# Designing a minibinder against an archaeal phosphopantetheine adenylyltransferase

The target is an archaeal phosphopantetheine adenylyltransferase, an enzyme of coenzyme A biosynthesis. The site combines a β-strand near the end of the sequence shown, helical surfaces beside it and a few loop residues.

Target sequence: MWVYSGKTLILSIVRYCVQELNRVSTNRLKWVSVGGTFDVMHKGHWFLLEETFKVGDKAVVGITTDEFVSTMKKNHTVDTYRNRLSEVKSFLKEKGYLERAKIVPLYDPFGPTIDSDEIEGIIVSEETEVTAEVINKMRVERGKKPLLIFVITMVLADDGKPISSTRVRKQEVDRYGKLIG

Starting binder, 73 residues: MKKYKVTSVLIDKYGNRVIQPEDMYEDAVKELLEDYKGLGVLKITKEKDEDGNPVVIYEGEDFILRVTLKEIQ

Predicted structure:
Amino acid sequence: MWVYSGKTLILSIVRYCVQELNRVSTNRLKWVSVGGTFDVMHKGHWFLLEETFKVGDKAVVGITTDEFVSTMKKNHTVDTYRNRLSEVKSFLKEKGYLERAKIVPLYDPFGPTIDSDEIEGIIVSEETEVTAEVINKMRVERGKKPLLIFVITMVLADDGKPISSTRVRKQEVDRYGKLIG
Amino acid sequence: MKKYKVTSVLIDKYGNRVIQPEDMYEDAVKELLEDYKGLGVLKITKEKDEDGNPVVIYEGEDFILRVTLKEIQ
């Protein structure tokens, strides 16, 4: 029986992911997107960004503006956009990703993802997966191809609970998820 | 020819997921499902989701691939 290869984008990505279970891949998407506030960067943010550059040759890295943050329901101080941008740039430079990144301010949850023909995938956390679903609904309504959605697991602290900026600010855990005190 | 919204969800050994919905015609669906068998699959299970849509589950050593087929039109 002949097995013939009808390739779709899904098949290429699934084959890539299966082949790259713990291995470096040469089959990256040209452009992917990742977004966030990146307040008090910790191992969860580092993991998200590292996974982004495993699957994309280049990435649009969206960072929420101070104005957009102010429209969110927040009970905590969030560092300024300038400082959050600086931390992201430093991480990307340290890891050698900076030249592969296009860093943009986000004035809304969607950024350039609803209109771009170049962005092929979006990297989100479990917390932000719903946003990716909305983006794909909007893209399909506009006649655009839906994005691949990469949902990254929450990185856990030593107590089995997720690392969060709030927990780091309260000194319950350090940025690596190690318990303090 | 029937058209489907095919949703493939790949879950790696770390729990990360790759989710791709794609509309395709029945002949392309059949081809895709056959091609998926070549991914080092150890077990194939067929189920239905809560809405009655067929689900094909491919299990490999370090991954699970869950494919939902929703007929559209």
């Amino acid at each position: 029986m002949w097995v013939y290869s009808g390739k779709t984008l899904i098949l290429s990505i699934v084959r890539y992911c299966v082949q790259e279970l713990n291995r470096v891949s040469t089959n990256r998407l040209k452009w992917v997107s990742v977004g966030g506030t990146f307040d008090v960067m910790h191992k969860g943010h580092w993991f998200l960004l590292e996974e982004t550059f495993k699957v994309g040759d280049k990435a649009v890295v969206g960072i929420t503006t101070d104005e957009f943050v102010s429209t969110m329901k927040k009970n905590h101080t969030v560092d300024t956009y300038r400082n959050r941008l600086s931390e992201v740039k430093s991480f990307l430079k340290e890891k050698g990703y900076l030249e592969r990144a296009k860093i943009v301010p986000l004035y809304d949850p969607f950024g350039p993802t609803i209109d771009s023909d170049e962005i092929e995938g979006i990297i989100v956390s479990e917390e932000t997966e719903v946003t990716a679903e909305v983006i794909n609904k909007m893209r399909v309504e506009r006649g655009k191809k839906p994005l691949l959605i990469f949902v990254i697991t929450m990185v856990l602290a030593d107590d089995g609970k997720p690392i969060s900026s709030t927990r780091v600010r309260k000194q319950e855990v350090d940025r690596y998820g190690k318990l303090i005190g | 020819m029937k058209k489907y919204k095919v949703t493939s969800v790949l879950i790696d050994k770390y729990g990360n997921r790759v989710i791709q919905p794609e509309d395709m015609y029945e002949d392309a669906v059949k081809e895709l499902l056959e091609d998926y068998k070549g991914l080092g699959v150890l077990k194939i299970t067929k189920e239905k989701d809560e809405d009655g849509n067929p689900v094909v589950i491919y299990e490999g050593e370090d991954f699970i691939l869950r494919v939902t087929l929703k007929e559209i039109q």

All structures and binding outcomes here are computational estimates, and none has been measured.

In the starting model, the binder's second strand pairs with the target's strand at residues 148 to 152, while binder Leu10, Tyr36, Leu39 and Phe63 rest against the target's N-terminal helix. Each mutant is built on and compared with the template, meaning the best design so far.

## 1. Glu31 to Leu

According to the structural model, Glu31 to Leu leaves binding essentially unaffected. Glu31, in the binder's first helix, only grazes target Tyr4, and Leu makes no lasting contact. A greasy side chain probably has little to gain with nothing to cover. The starting design remains the template.

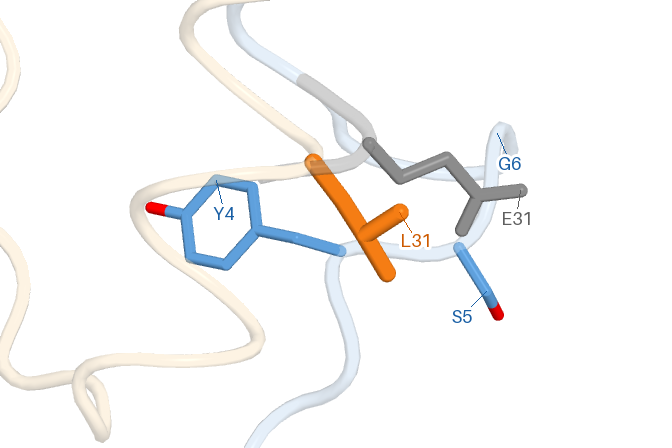
Binder Glu31 to Leu near target Tyr4, Ser5 and Gly6, with the old side chain gray, the new one orange and target residues blue. In every panel, a dashed line is a polar contact in that particular model; the discussion ignores those that don't recur across predictions.

## 2. Arg17 to Met

Arg17 to Met, compared with the template, produces much looser predicted binding. On the binder's second strand, Arg17 forms a salt bridge with target Glu129, lies against target Val151 and shares a backbone hydrogen bond with it. With Met, the model cannot place the binder reliably. Met is long and flexible but uncharged, so the missing salt bridge is a likely cause. Arg stays.

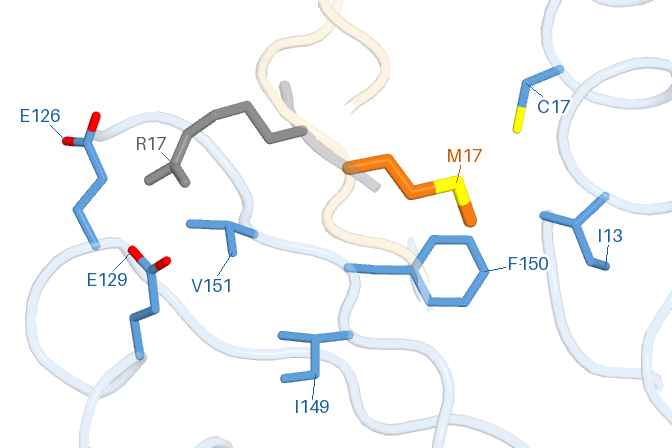
Arg17 to Met, overlaid on the earlier pose, with target Glu126, Glu129 and Val151 among the residues shown.

## 3. Phe63 to Tyr

The binder is modified through Phe63 to Tyr, and its predicted affinity holds steady. Phe63, on the fifth strand, leans on target Val18, whereas the more polar Tyr has no consistent partner. That contact seems dispensable, and the template is unchanged.

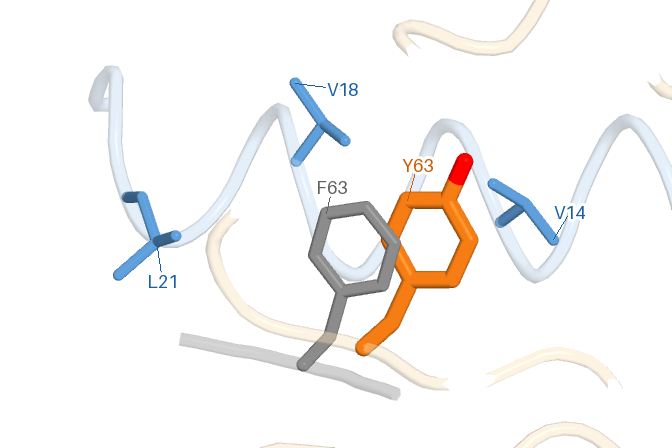
Phe63 to Tyr near target Val14, Val18 and Leu21.

## 4. Pro21 to Trp

In the model, Pro21 to Trp increases binding. Pro21, further along the binder's pairing strand, sits against target Pro146. Trp keeps that contact and also reaches target Val140, and the binder shifts its pose. The broad ring plausibly covers more nonpolar surface, and removing proline may also suit the strand. This mutant becomes the template.

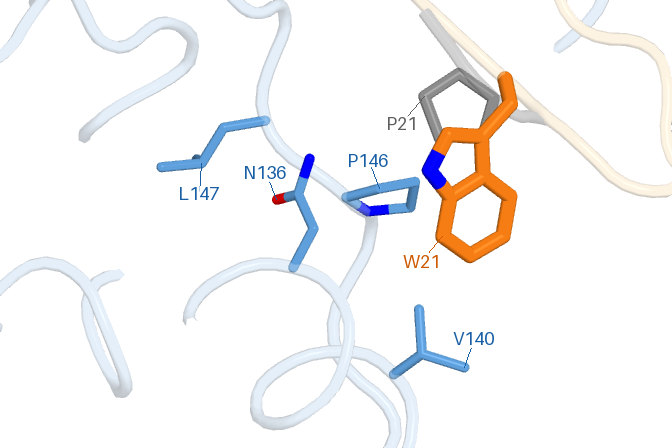
Pro21 to Trp beside target Asn136, Val140 and Pro146.

## 5. Leu32 to Val

Leu32 to Val gives about the same predicted binding as the template. Leu32, in the first helix, brushes target Lys7 and Ile10, while Val settles against target Gly6 and Ile10 in a shifted pose. Binder Leu10 gains packing against target Tyr16, and binder Asp12 hydrogen-bonds to that tyrosine but also approaches the like-charged target Glu20. These gains and costs may cancel. Leu is retained.

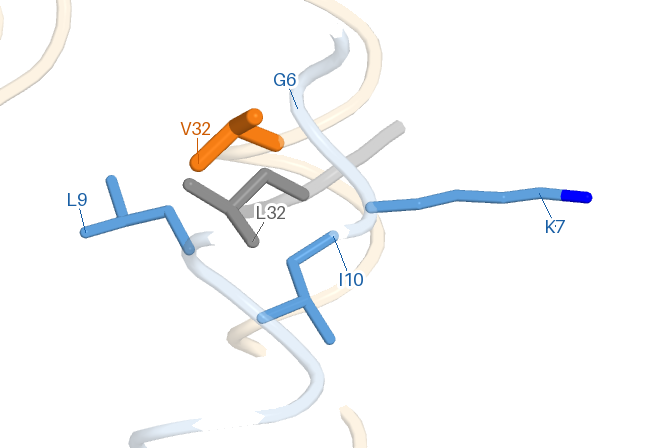
Leu32 to Val near target Gly6, Lys7, Leu9 and Ile10.

## 6. Arg17 to Trp

With Arg17 to Trp, the binder's expected affinity falls sharply. The arrangement in which Arg engages target Glu129 and Val151 gives way to no dependable pose at all. Trp offers plenty of surface but no positive charge, which suggests that bulk cannot replace the salt bridge. The template keeps Arg.

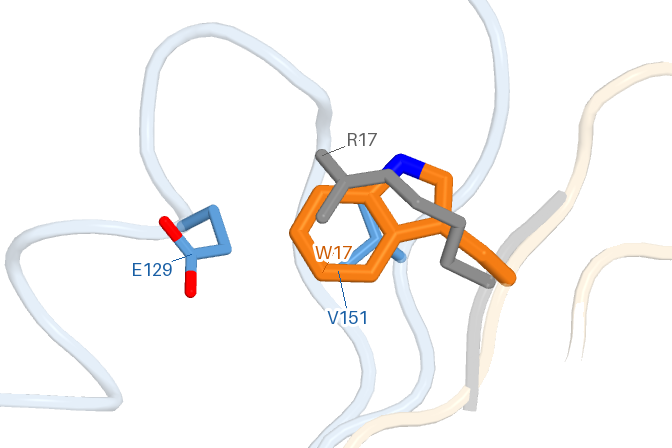
Arg17 to Trp with target Glu129 and Val151.

## 7. Arg17 to Gln

According to the model, Arg17 to Gln greatly decreases binding, and the binder's placement is again uncertain. Gln can donate hydrogen bonds, but it is neutral and shorter than Arg. Polarity alone apparently does not satisfy target Glu129, and the substitution is dropped.

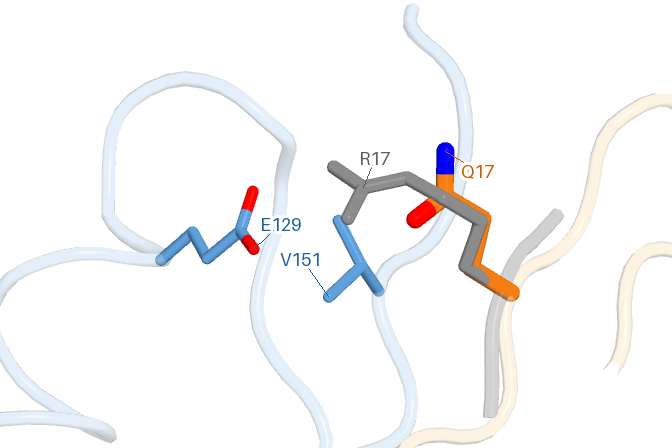
Arg17 to Gln, superimposed on the earlier pose, with target Glu129 and Val151.

## 8. Trp21 to Tyr

Trp21 to Tyr, set against the template, produces tighter predicted binding. Trp rests on target Val140 and Pro146. Tyr gives up Val140 and keeps Pro146, and it both hydrogen-bonds to and packs against target Glu133. A ring tipped with a hydroxyl seems well matched to a spot with nonpolar surface on one side and a carboxylate on the other. Tyr21 goes into the template.

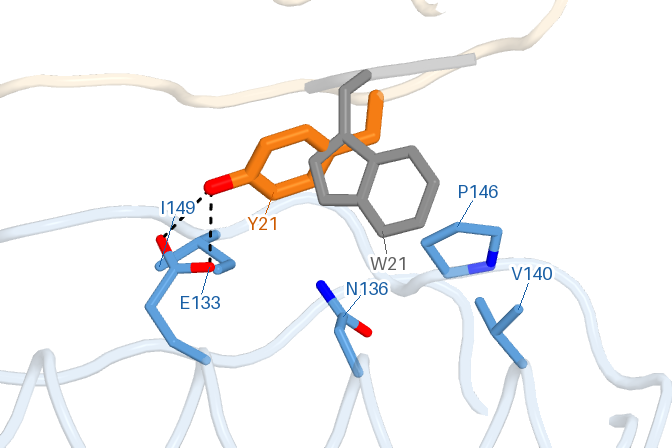
Trp21 to Tyr among target Glu133, Val140 and Pro146.

## 9. Tyr21 to Phe and Glu31 to Ile

The binder takes Tyr21 to Phe together with Glu31 to Ile, and its predicted affinity falls. Phe touches target Pro146 and Ile149 but loses both interactions with target Glu133. Binder Glu31 only skims target Lys7, and Ile has no stable contact. The missing hydroxyl is the likelier cause, since Leu was tolerated at position 31, but this pair does not separate the effects. Neither is kept.

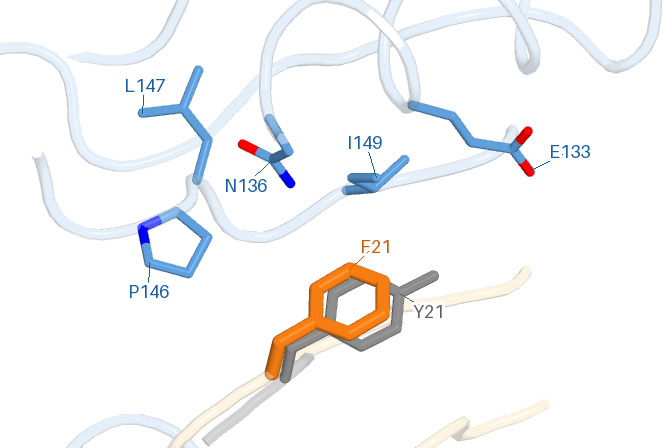
Tyr21 to Phe near target Glu133, Pro146 and Ile149.

## 10. Ile19 to Leu

The model indicates that Ile19 to Leu decreases binding. Ile19, in the binder's pairing strand, has a backbone hydrogen bond and side-chain packing with target Ile149. Leu keeps both and adds target Val151. However, the pose shifts: binder Val18 picks up target Tyr16, and binder Asn16 loses a hydrogen bond to target Thr153.

Leu lacks the β-branching that suits Ile to strands, and its different shape may unsettle the pairing despite the extra contacts. Ile stays.

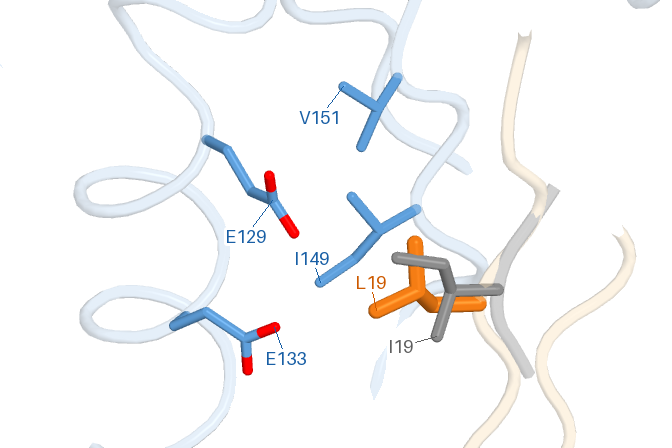
Ile19 to Leu beside target Ile149 and Val151.

## 11. Arg17 to Lys

Arg17 to Lys produces predicted binding roughly equivalent to the template's. Lys preserves the salt bridge with target Glu129 and both the backbone bond and the packing with target Val151. Binder Tyr21 stops packing against target Glu133, at no evident cost. Set beside Met, Trp and Gln, this points to positive charge on a long side chain as the requirement. With no clear gain, Arg remains.

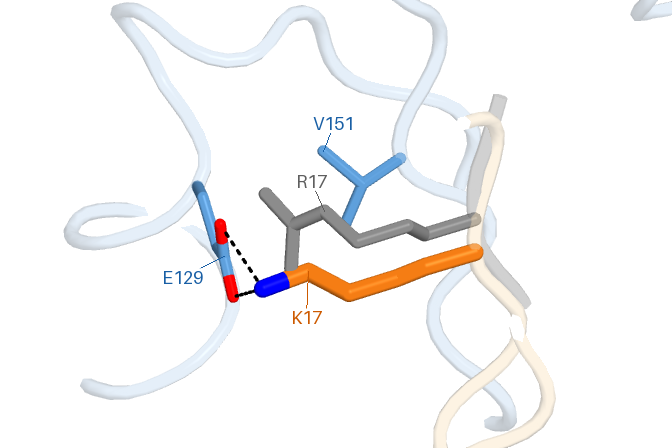
Arg17 to Lys with target Glu129 and Val151.

## 12. Tyr21 to Gly and Phe63 to Met

When Tyr21 to Gly is combined with Phe63 to Met, expected affinity drops. Gly has no side chain to offer target Glu133 and scarcely meets target Pro146, while Met takes over Phe's contact with target Val18. The contacts implicate position 21, although neither substitution is tested alone. The template stands.

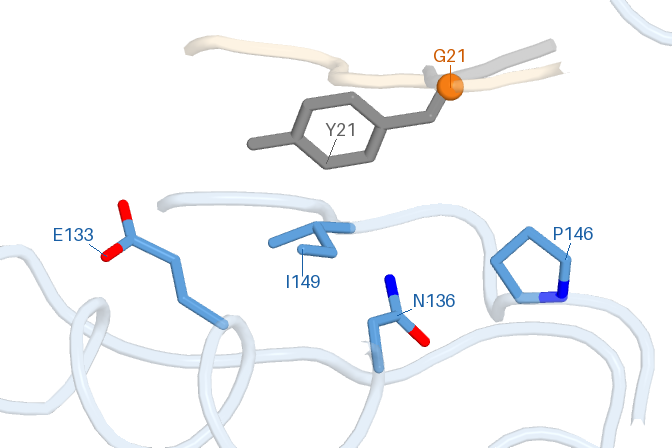
Tyr21 to Gly near target Glu133, Asn136 and Pro146.

## 13. Lys13 to Glu

In the structural model, Lys13 to Glu has little effect on binding. Lys13, in the loop between the binder's first two strands, makes only glancing contact with target Leu21. Glu has no steady partner, and the pose moves. Reversing the charge probably matters little because neither residue forms a salt bridge with the target. Lys is kept.

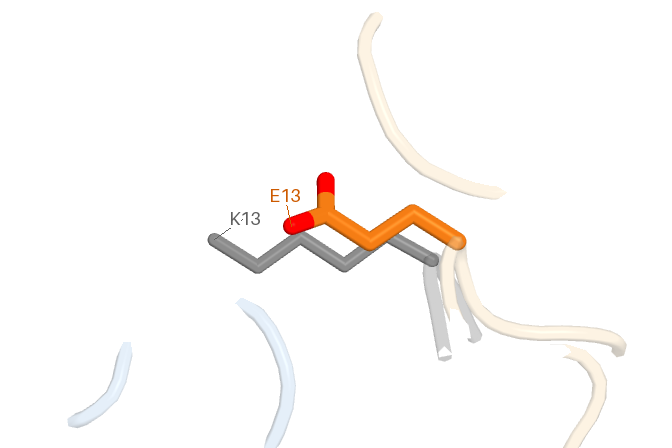
Lys13 to Glu, with no target residue close enough to be shown.

## 14. Ile19 to Val

Ile19 to Val, relative to the template, produces far looser predicted binding. The backbone hydrogen bond to target Ile149 survives, but the side-chain packing against it disappears. Val is β-branched like Ile and one carbon shorter, so strand preference alone seems insufficient. Taken with Leu, this suggests that both reach and shape count. Ile19 remains.

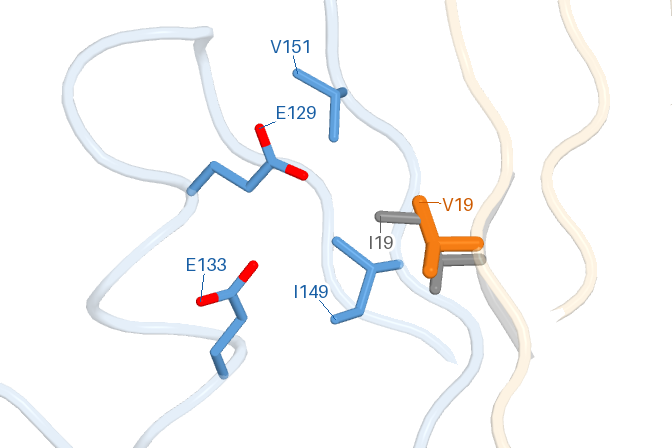
Ile19 to Val beside target Ile149 and Val151.

## 15. Gly15 to Trp

Through Gly15 to Trp, the binder's predicted affinity falls steeply. Gly15, at the start of the pairing strand, lightly touches target Thr153, and the Trp mutant has no trustworthy pose. The ring may crowd the target, or the turn into the strand may need backbone angles that favor glycine. One substitution cannot distinguish these explanations. Gly stays.

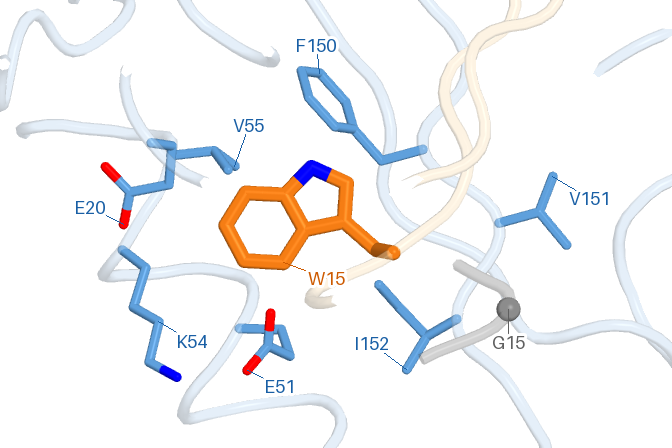
Gly15 to Trp, laid onto the earlier pose, with target Lys54, Phe150 and Ile152 among the residues shown.

## 16. Thr7 to Ile and Tyr21 to Pro

According to the model, Thr7 to Ile with Tyr21 to Pro strongly decreases binding. Position 7, on the binder's first strand, has no persistent target contact either way. Pro21 loses target Glu133 and only grazes target Pro146, and binder Asn16 loses a hydrogen bond to target Thr153. Undoing the earlier gains at position 21 probably explains much of this, though an indirect effect of Ile7 cannot be excluded. Both are discarded.

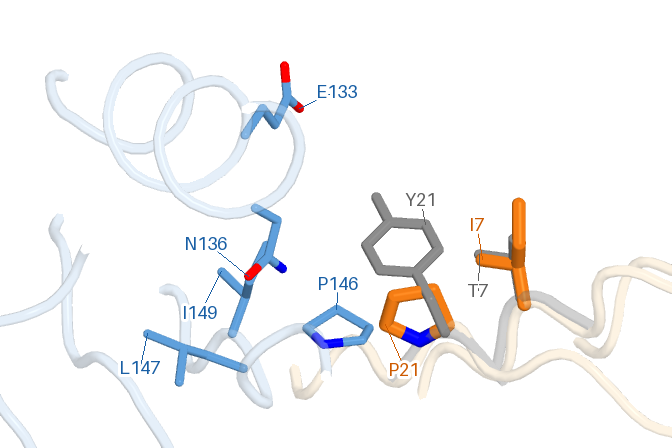
Tyr21 to Pro and Thr7 to Ile, with target Glu133, Pro146 and Ile149 among the residues shown.

## 17. Ser8 to Lys and Leu10 to Phe

Ser8 to Lys and Leu10 to Phe, both on the binder's first strand, together produce tighter predicted binding. Ser8 just touches target Ile10, while Lys has no regular contact. Leu10 lies against target Cys17, and Phe instead meets target Ile13.

The pose shifts as well. Binder Asp12 gains packing with target Leu9, binder Leu39 trades target Val14 for Tyr16, and binder Asp35 comes near the like-charged target Glu20. The larger ring may seat the binder better on the helix, but neither substitution can be credited alone. Both enter the template.

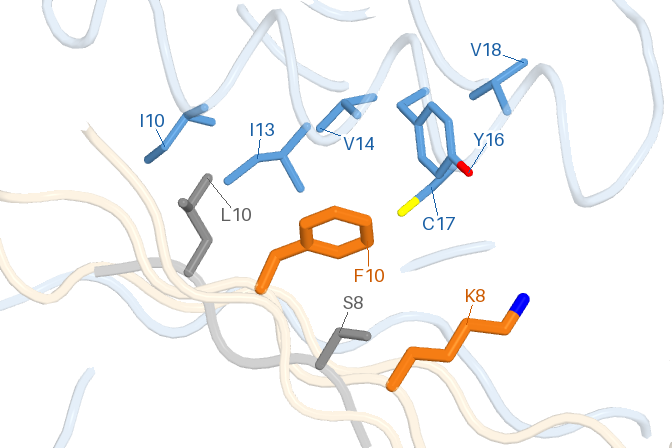
Leu10 to Phe and Ser8 to Lys near target Ile10, Ile13, Tyr16 and Cys17.

## What this target wants from a binder

The best design is mutant 17, which differs from the start by Ser8 to Lys, Leu10 to Phe and Pro21 to Tyr. Its predicted binding is far stronger, and its interface is modelled with confidence.

Final sequence: MKKYKVTKVFIDKYGNRVIQYEDMYEDAVKELLEDYKGLGVLKITKEKDEDGNPVVIYEGEDFILRVTLKEIQ

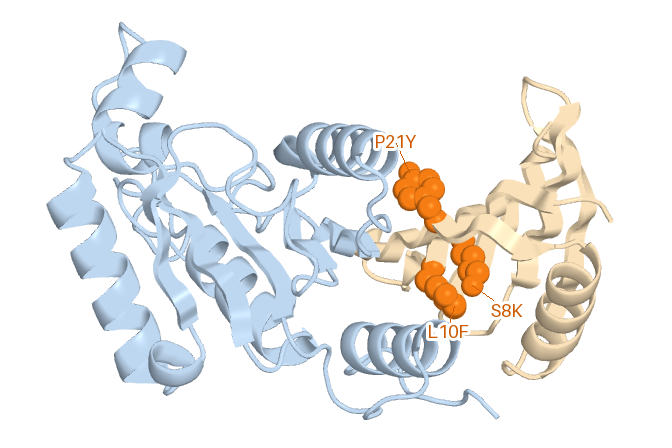
The final complex, with the target pale blue, the binder pale orange and the side chains that differ from the start as orange spheres.

The predictions favor an interface built on strand pairing, with binder residues 17 and 19 making backbone hydrogen bonds to target Val151 and Ile149. Position 17 needs Arg or Lys to meet target Glu129, and position 19 does best with Ile against target Ile149. At position 21, Tyr is preferred, with a ring for target Pro146 and a hydroxyl for target Glu133.

Around that core, binder Asn16 hydrogen-bonds to target Thr153 and binder Val18 covers target Ile13 and Phe150, although neither is varied here. Binder Phe10, introduced with Lys8, also lies on target Ile13, while binder Tyr36 and Leu39 meet target Tyr16. Binder positions 13, 31, 32 and 63 tolerate the single substitutions tried, without gaining from them.

The models argue against a neutral residue at binder position 17, Leu or Val at 19 and a bulky ring at 15, and probably against losing the ring or hydroxyl at 21. They also warn against judging a substitution by new contacts alone, since an added contact can come with a shifted pose and weaker predicted binding.